# Mutations in a minibinder against GTP cyclohydrolase-2

The binder covered a mixed surface on GTP cyclohydrolase-2 from a Saprospiraceae bacterium: hydrophobic patches of valine, leucine and proline, bordered by acidic residues, several lysines and a loop with adjacent asparagines.

Target sequence: MNDKFYLERPGAQLPTDFGPFKIYTFPAEFPGYPNLLLLPEEGSLANNALVRIHSECLTGDVFASRRCDCGYQLHSSLQRIAAEGGALIYLRQEGRGIGLEKKIEAYTLQDMGMDTVEANLHLGHEVDERNYGQAVHILQTLSLSQIRLLSNNPLKKQYLEEHGIHVTEMIPVQKPVDHYNERYLHAKKYKLGHLLP

Starting minibinder, 81 residues: GPLTLRQLARRFVHLVALVLRQGRVTQDQVDRLRDLSDRIYAGAPDNDARKWLRRVLNDPDASSEEIKAAGRDVAEILMFD

Predicted starting complex, target first:
Amino acid sequence: MNDKFYLERPGAQLPTDFGPFKIYTFPAEFPGYPNLLLLPEEGSLANNALVRIHSECLTGDVFASRRCDCGYQLHSSLQRIAAEGGALIYLRQEGRGIGLEKKIEAYTLQDMGMDTVEANLHLGHEVDERNYGQAVHILQTLSLSQIRLLSNNPLKKQYLEEHGIHVTEMIPVQKPVDHYNERYLHAKKYKLGHLLP
Amino acid sequence: GPLTLRQLARRFVHLVALVLRQGRVTQDQVDRLRDLSDRIYAGAPDNDARKWLRRVLNDPDASSEEIKAAGRDVAEILMFD
């Protein structure tokens, strides 16, 4: 299928709490589960566009789980892209490439006392299992060879640059401090603060 | 030859998993966590988790539990973000 076919069709209107978008589908690994591209309804992509590459996380994205920051990362990225322009690429890579059932199994191991890192390694999840080639394809279809990346993860930048996408800036996607997280972060910073110059 | 960023990240995550199973984190493990994380972020800006880890790994009074928590935070970014 020709890549221009996906952009030569009008995207569907998708009004959201963050602003109006157009939504487009791109082929993914499994029929019926396409990757998605969201662009602000008005405007055009500028050079060095703001981009979020977001791997699907059902519990965070849909059910607002507090066990990960995926929902916050998605919503804050949509808010910024609606305000500043850019693109959100949503990849159907639930369970970090190992599936939703394995992700839920990892949670049950954690409920039984295993640490998050240990649980996921035990179930076969590695740092290099995610393939962002489908995101590179979408960026190439948009004629974006240079972007500003909404991510905390250097591995995502490395992947993009290895595949011809220059990442001019990484923009951290950090949860704002709330009363629960504020007390936790304050305790960490207070202990470290009196030991720092 | 030099390790790739992916190889560095994998070694960091596996070392974090190892220290999370221990009661104490040894000084050799602290030094290795520091070396790996410094090399992982050499070409990228720090985020809050990375800044906290650096502070903890350079603090001679940091507890093993603080080192574990800081290491976990960075490992989760490398695995999940």

In the starting design, binder helix 1 lay across target V117, L121, V127 and L155. Helix 2 and the following loop met the region around target P154, while helix 4 and the C-terminus reached target N152 and N153. All structures were computed, and each mutation's effect was inferred from those predictions rather than measured. Each mutant was compared with the template, the best design up to that point, and mutation names always refer to the binder.

1. D81G had a neutral effect on predicted binding. The binder's terminal aspartate had formed salt bridges with target R52 and K156 and hydrogen bonds around target N152. Glycine made only a backbone hydrogen bond to target K156. A new salt bridge between binder D59 and target K188 may have offset the losses. The template was unchanged.

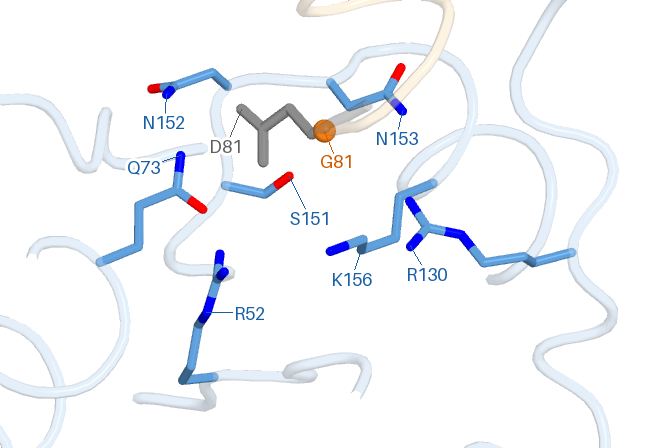
D81G near target R52, N152 and K156, with the old side chain gray, the new residue orange and target residues blue. The close-ups each come from a single predicted structure, whose polar contacts are dashed; some don't hold up in repeat predictions, and the text doesn't count them.

2. The thing to know about A44E was that it strengthened the modelled interaction. In the loop after helix 2, alanine had rested against target P154. Glutamate instead formed a salt bridge with target K157, which lost its hydrogen bond to the backbone of binder G43. Pairing that lysine with an opposite charge probably explained the gain, and this mutant became the template.

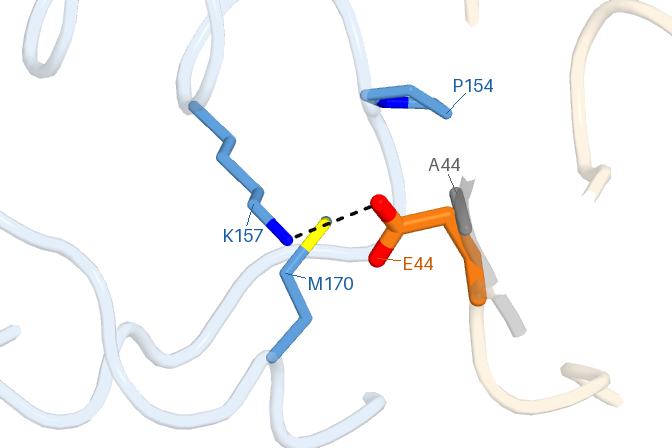
A44E beside target P154, K157 and M170.

3. For predicted binding, R10K/H14N was harmful. On helix 1, lysine preserved arginine's salt bridge to target E126 and added one to target E129. Asparagine, however, lost histidine's hydrogen bond to target E126 and scarcely reached target L121. The smaller side chain at 14 seemed the likelier cause, though it was not tested alone. Neither mutation was kept.

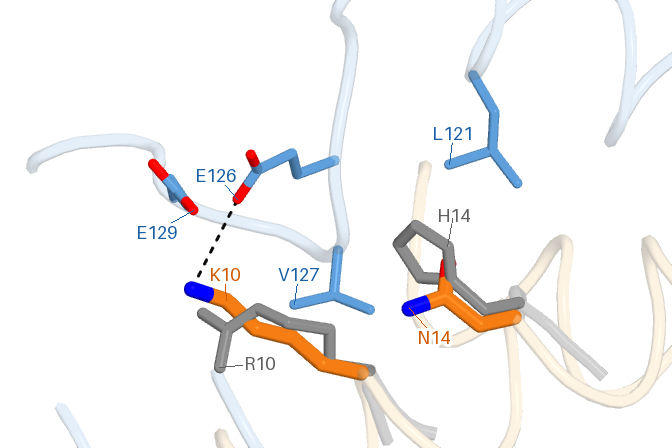
R10K/H14N with target L121, E126, V127 and E129.

4. With N47T, the binder was predicted to hold the target less tightly. In the loop before helix 3, threonine still touched target N152 and P172, but asparagine's hydrogen bond to the backbone of target N152 disappeared. The shorter side chain presumably could not reach that partner, and the template retained asparagine.

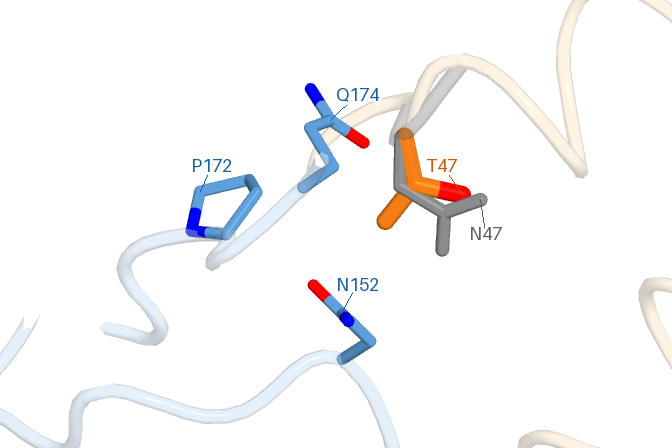
N47T near target N152, P172 and Q174.

5. Y41F/R55I/D81E had a favorable effect on computed binding. On helix 2, phenylalanine stayed against target P154 without tyrosine's hydrogen bond to target N152. On helix 3, isoleucine gave target Y184 a nonpolar partner where arginine had made no lasting contact. The terminal glutamate gave up aspartate's salt bridges and hydrogen-bonded to target Q73 and N152, despite lying near the like-charged target D69. No single mutation could be credited, and all three entered the template.

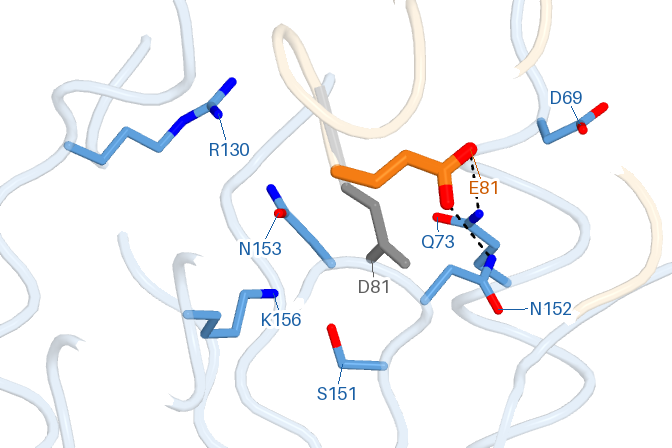
D81E among target D69, Q73, N152 and K156.

6. The thing to know about A9M/L20Y/D48L was that it greatly weakened the predicted interaction. Both larger residues on helix 1 lost a hydrophobic partner: target V127 for position 9 and target V117 for position 20. At the start of helix 3, leucine lost aspartate's contact with target Y180. Binder V13 also left target V127, suggesting that added bulk disturbed the seating of helix 1. The mutant was discarded.

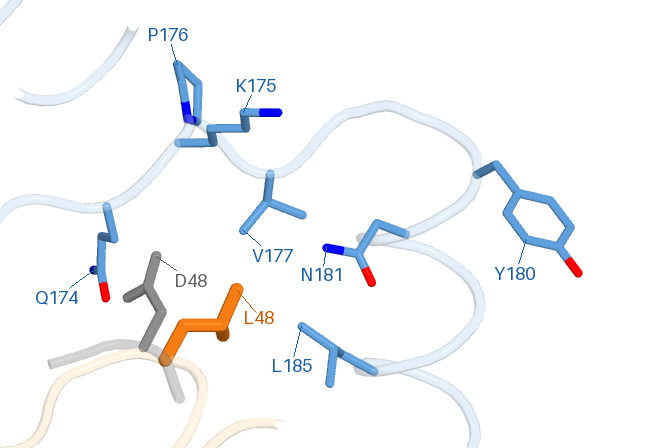
D48L beside target Q174, V177 and Y180.

7. For modelled binding, E44P/I77V was detrimental. Proline removed the loop's salt bridge to target K157 and found no stable replacement. On helix 4, valine preserved isoleucine's contacts with target N152 and N153, including the backbone hydrogen bond. The lost charge pair, perhaps along with a stiffer loop, was the more plausible cause. The template stood.

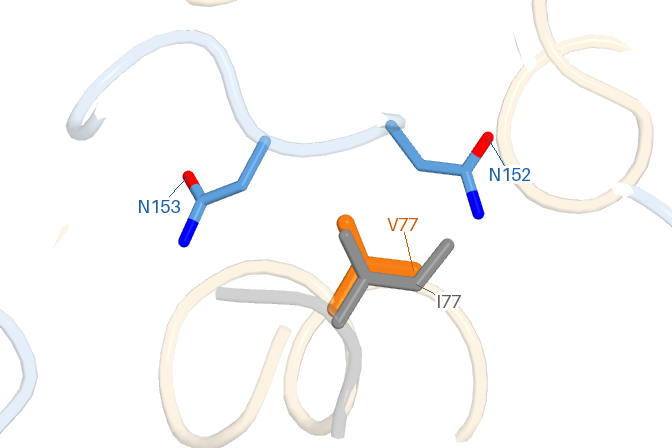
I77V against target N152 and N153.

8. With R21Q/R72Y/I77Y, the binder was expected to bind far less tightly. Glutamine on helix 1 added a hydrogen bond to target E118. On helix 4, Y72 exchanged a salt bridge with target D115 for contact with target T116 and V117, while Y77 lost its snug fit against the target's asparagine pair and hydrogen-bonded to target D69. The whole binder shifted, possibly to accommodate the rings, and its A9 left target V127. Nothing was carried forward.

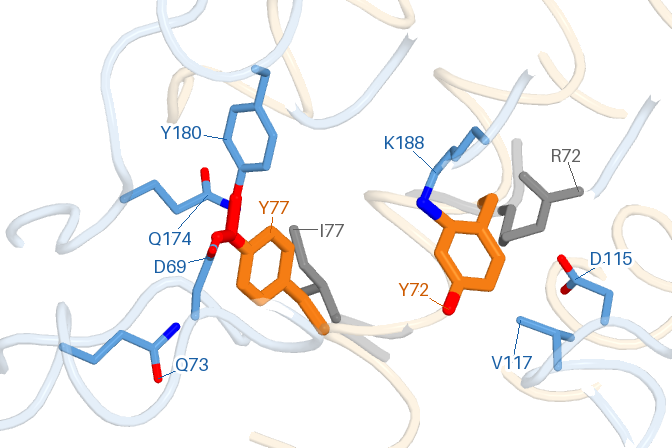
I77Y and R72Y with target D69, Q73, D115 and V117.

9. V13A/F80V/E81A had a strongly unfavorable effect on predicted binding. On helix 1, A13 only grazed target L121 and V127. At the C-terminal end, V80 lost phenylalanine's contacts with target T116, N120 and R130, and A81 lost glutamate's hydrogen bonds. Since glycine had been tolerated at 81 earlier, the missing hydrophobic bulk at 13 and 80 probably mattered more. The template was retained.

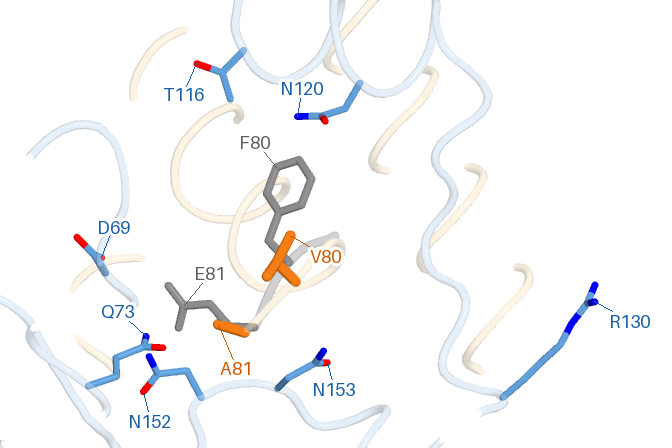
E81A and F80V near target Q73, T116, N120 and N152.

10. The thing to know about R10L/F41E was that it weakened the computed interaction. Leucine on helix 1 still touched target E126 but could not pair with its charge as arginine had. Glutamate on helix 2 lost the ring's contact with target P154, a surface better suited to nonpolar partners. The salt bridge from binder E44 to target K157 also vanished. Any of these losses could have contributed, and both mutations were dropped.

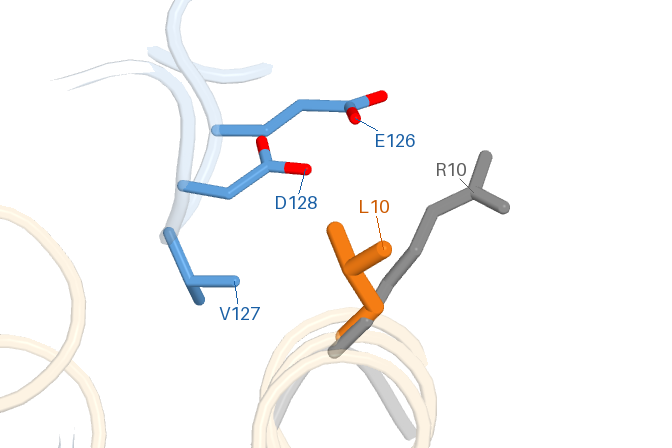
R10L beside target E126, V127 and D128.

11. For predicted binding, R21S/E44P/D48E was harmful. Serine on helix 1 hardly reached target E118, and glutamate on helix 3 gained a backbone hydrogen bond to target Q174 but lost target Y180. Proline again removed the salt bridge to target K157, consistent with that pair being useful, although proline was never tried alone. The template did not change.

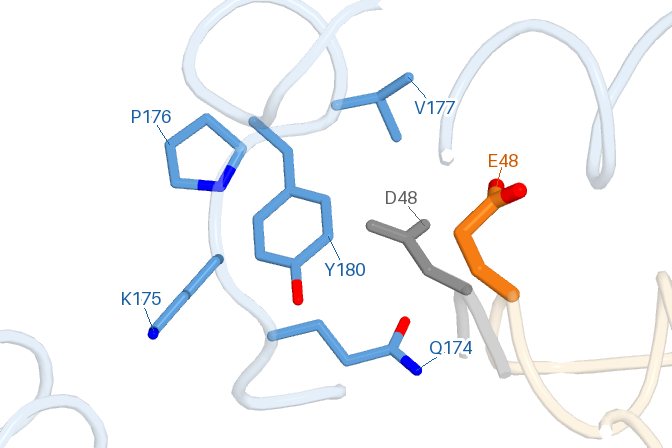
D48E near target Q174, V177 and Y180.

12. With N47T/D48N, the binder appeared in the predictions to bind more tightly. Threonine stayed against target N152 but left target P172. Asparagine gained a backbone hydrogen bond to target Q174 while leaving target V177 and Y180. Binder N47 had already lost the hydrogen bond at stake in mutant 4, so threonine may have cost less here. The contacts did not clearly explain the gain, and the pair entered the template together.

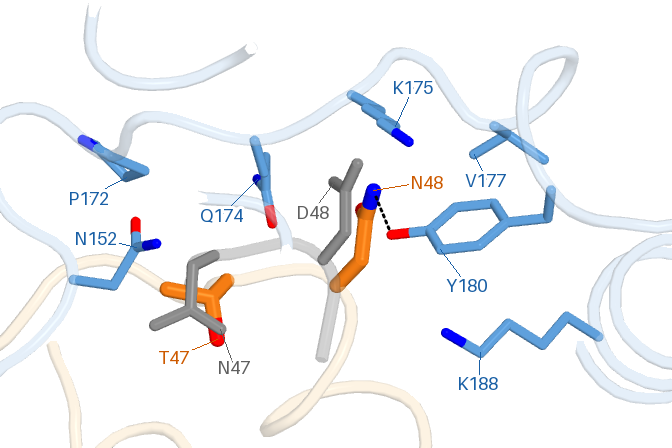
D48N and N47T with target N152, P172, Q174 and V177.

13. L5Y/D73Q/L78W had a strongly unfavorable effect on modelled binding. The leucines, on helices 1 and 4, had both nestled against target P154 and L155. Tyrosine kept only target Q158, and tryptophan merely brushed the patch, losing the backbone hydrogen bond to target N153. Position 73 on helix 4 made little contact either way. The aromatic rings probably fitted this shared patch poorly, and the mutant was set aside.

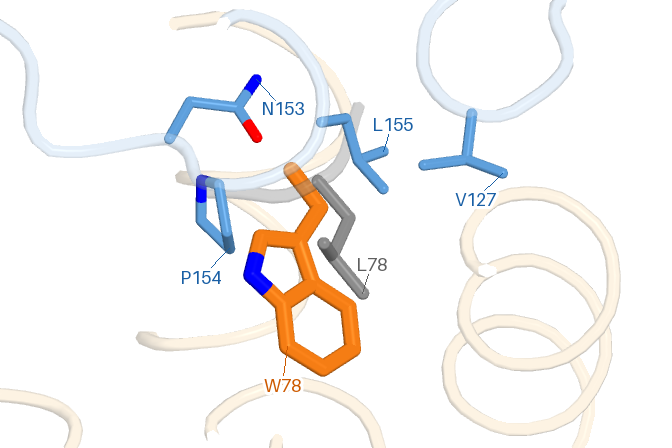
L78W among target V127, N153, P154 and L155.

14. The thing to know about A9Q was that it sharply weakened the predicted interaction. Alanine on helix 1 had touched both target V127 and L155. Glutamine kept only the latter, and binder L78 came away from target P154. This single mutation suggested a space too tight for a long side chain, in keeping with the methionine in mutant 6. Alanine stayed in the template.

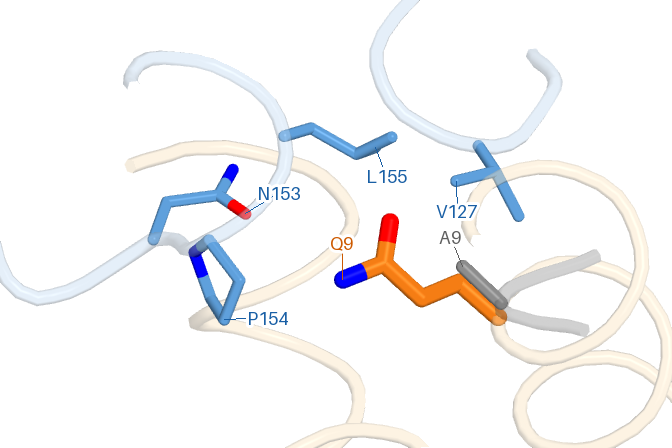
A9Q beside target V127, P154 and L155.

15. For computed binding, V13I/I40T/L78I was detrimental. I13 kept valine's partners, and position 40 on helix 2 remained at the fringe of target P154. I78 moved from target P154 and L155 to target V127, while binder A9 lost that valine and binder I77 lost its backbone hydrogen bond to target N153. Branching nearer the backbone at 78 may have disrupted this cluster. None of the mutations was adopted.

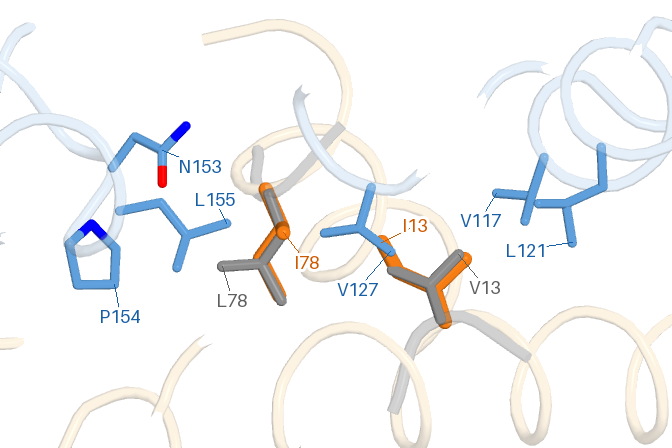
L78I and V13I with target L121, V127, P154 and L155.

16. With L5W/D73W/I77T, the binder was predicted to bind about as tightly as before. W5 on helix 1 lost target P154 but kept target L155 and Q158 and reached target Y159, perhaps an even trade. On helix 4, W73 made no lasting contact, while T77 still touched target N152 and kept its backbone hydrogen bond to target N153. The template remained in place.

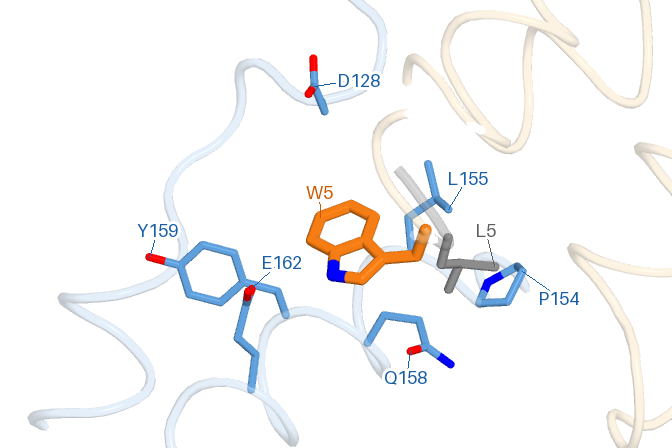
L5W near target P154, L155, Q158 and Y159.

The best design was mutant 12, which carried Y41F/A44E/N47T/D48N/R55I/D81E. Its predicted binding was far better than that of the starting design, and its interface was modelled with confidence.

Final sequence: GPLTLRQLARRFVHLVALVLRQGRVTQDQVDRLRDLSDRIFAGEPDTNARKWLRIVLNDPDASSEEIKAAGRDVAEILMFE

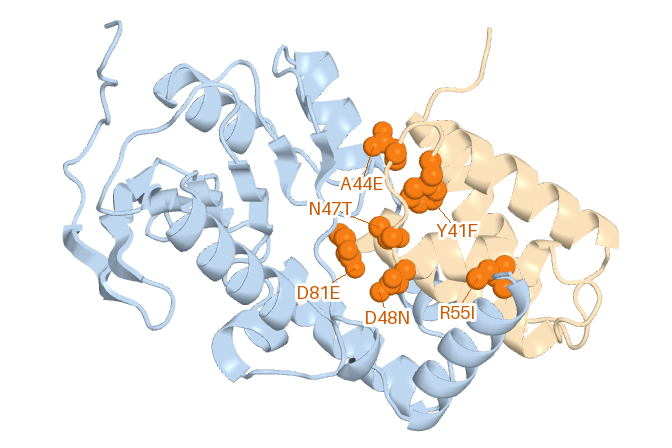
The final complex, with the target pale blue, the binder pale orange and side chains that differ from the start as orange spheres.

The predictions favored a closely fitted hydrophobic center, with binder A9, V13 and L78 covering target L121, V127, P154 and L155. The evidence for a small residue at 9 was the most direct. Around that center, they favored glutamate at 44 facing target K157 and, on evidence from combined mutations only, a positive charge at 10 and 72, histidine at 14, and phenylalanine at 41 and 80. Binder I55 and E81 were favored in combination with F41, and T47 and N48 as a pair. Positions 5, 73, 77 and 81 tolerated some substitutions. The changes to avoid, according to the predictions, were long side chains at 9 and, less certainly, proline at 44, an acid at 41, tyrosine at 77, tryptophan or isoleucine at 78, and smaller side chains at 13 and 80.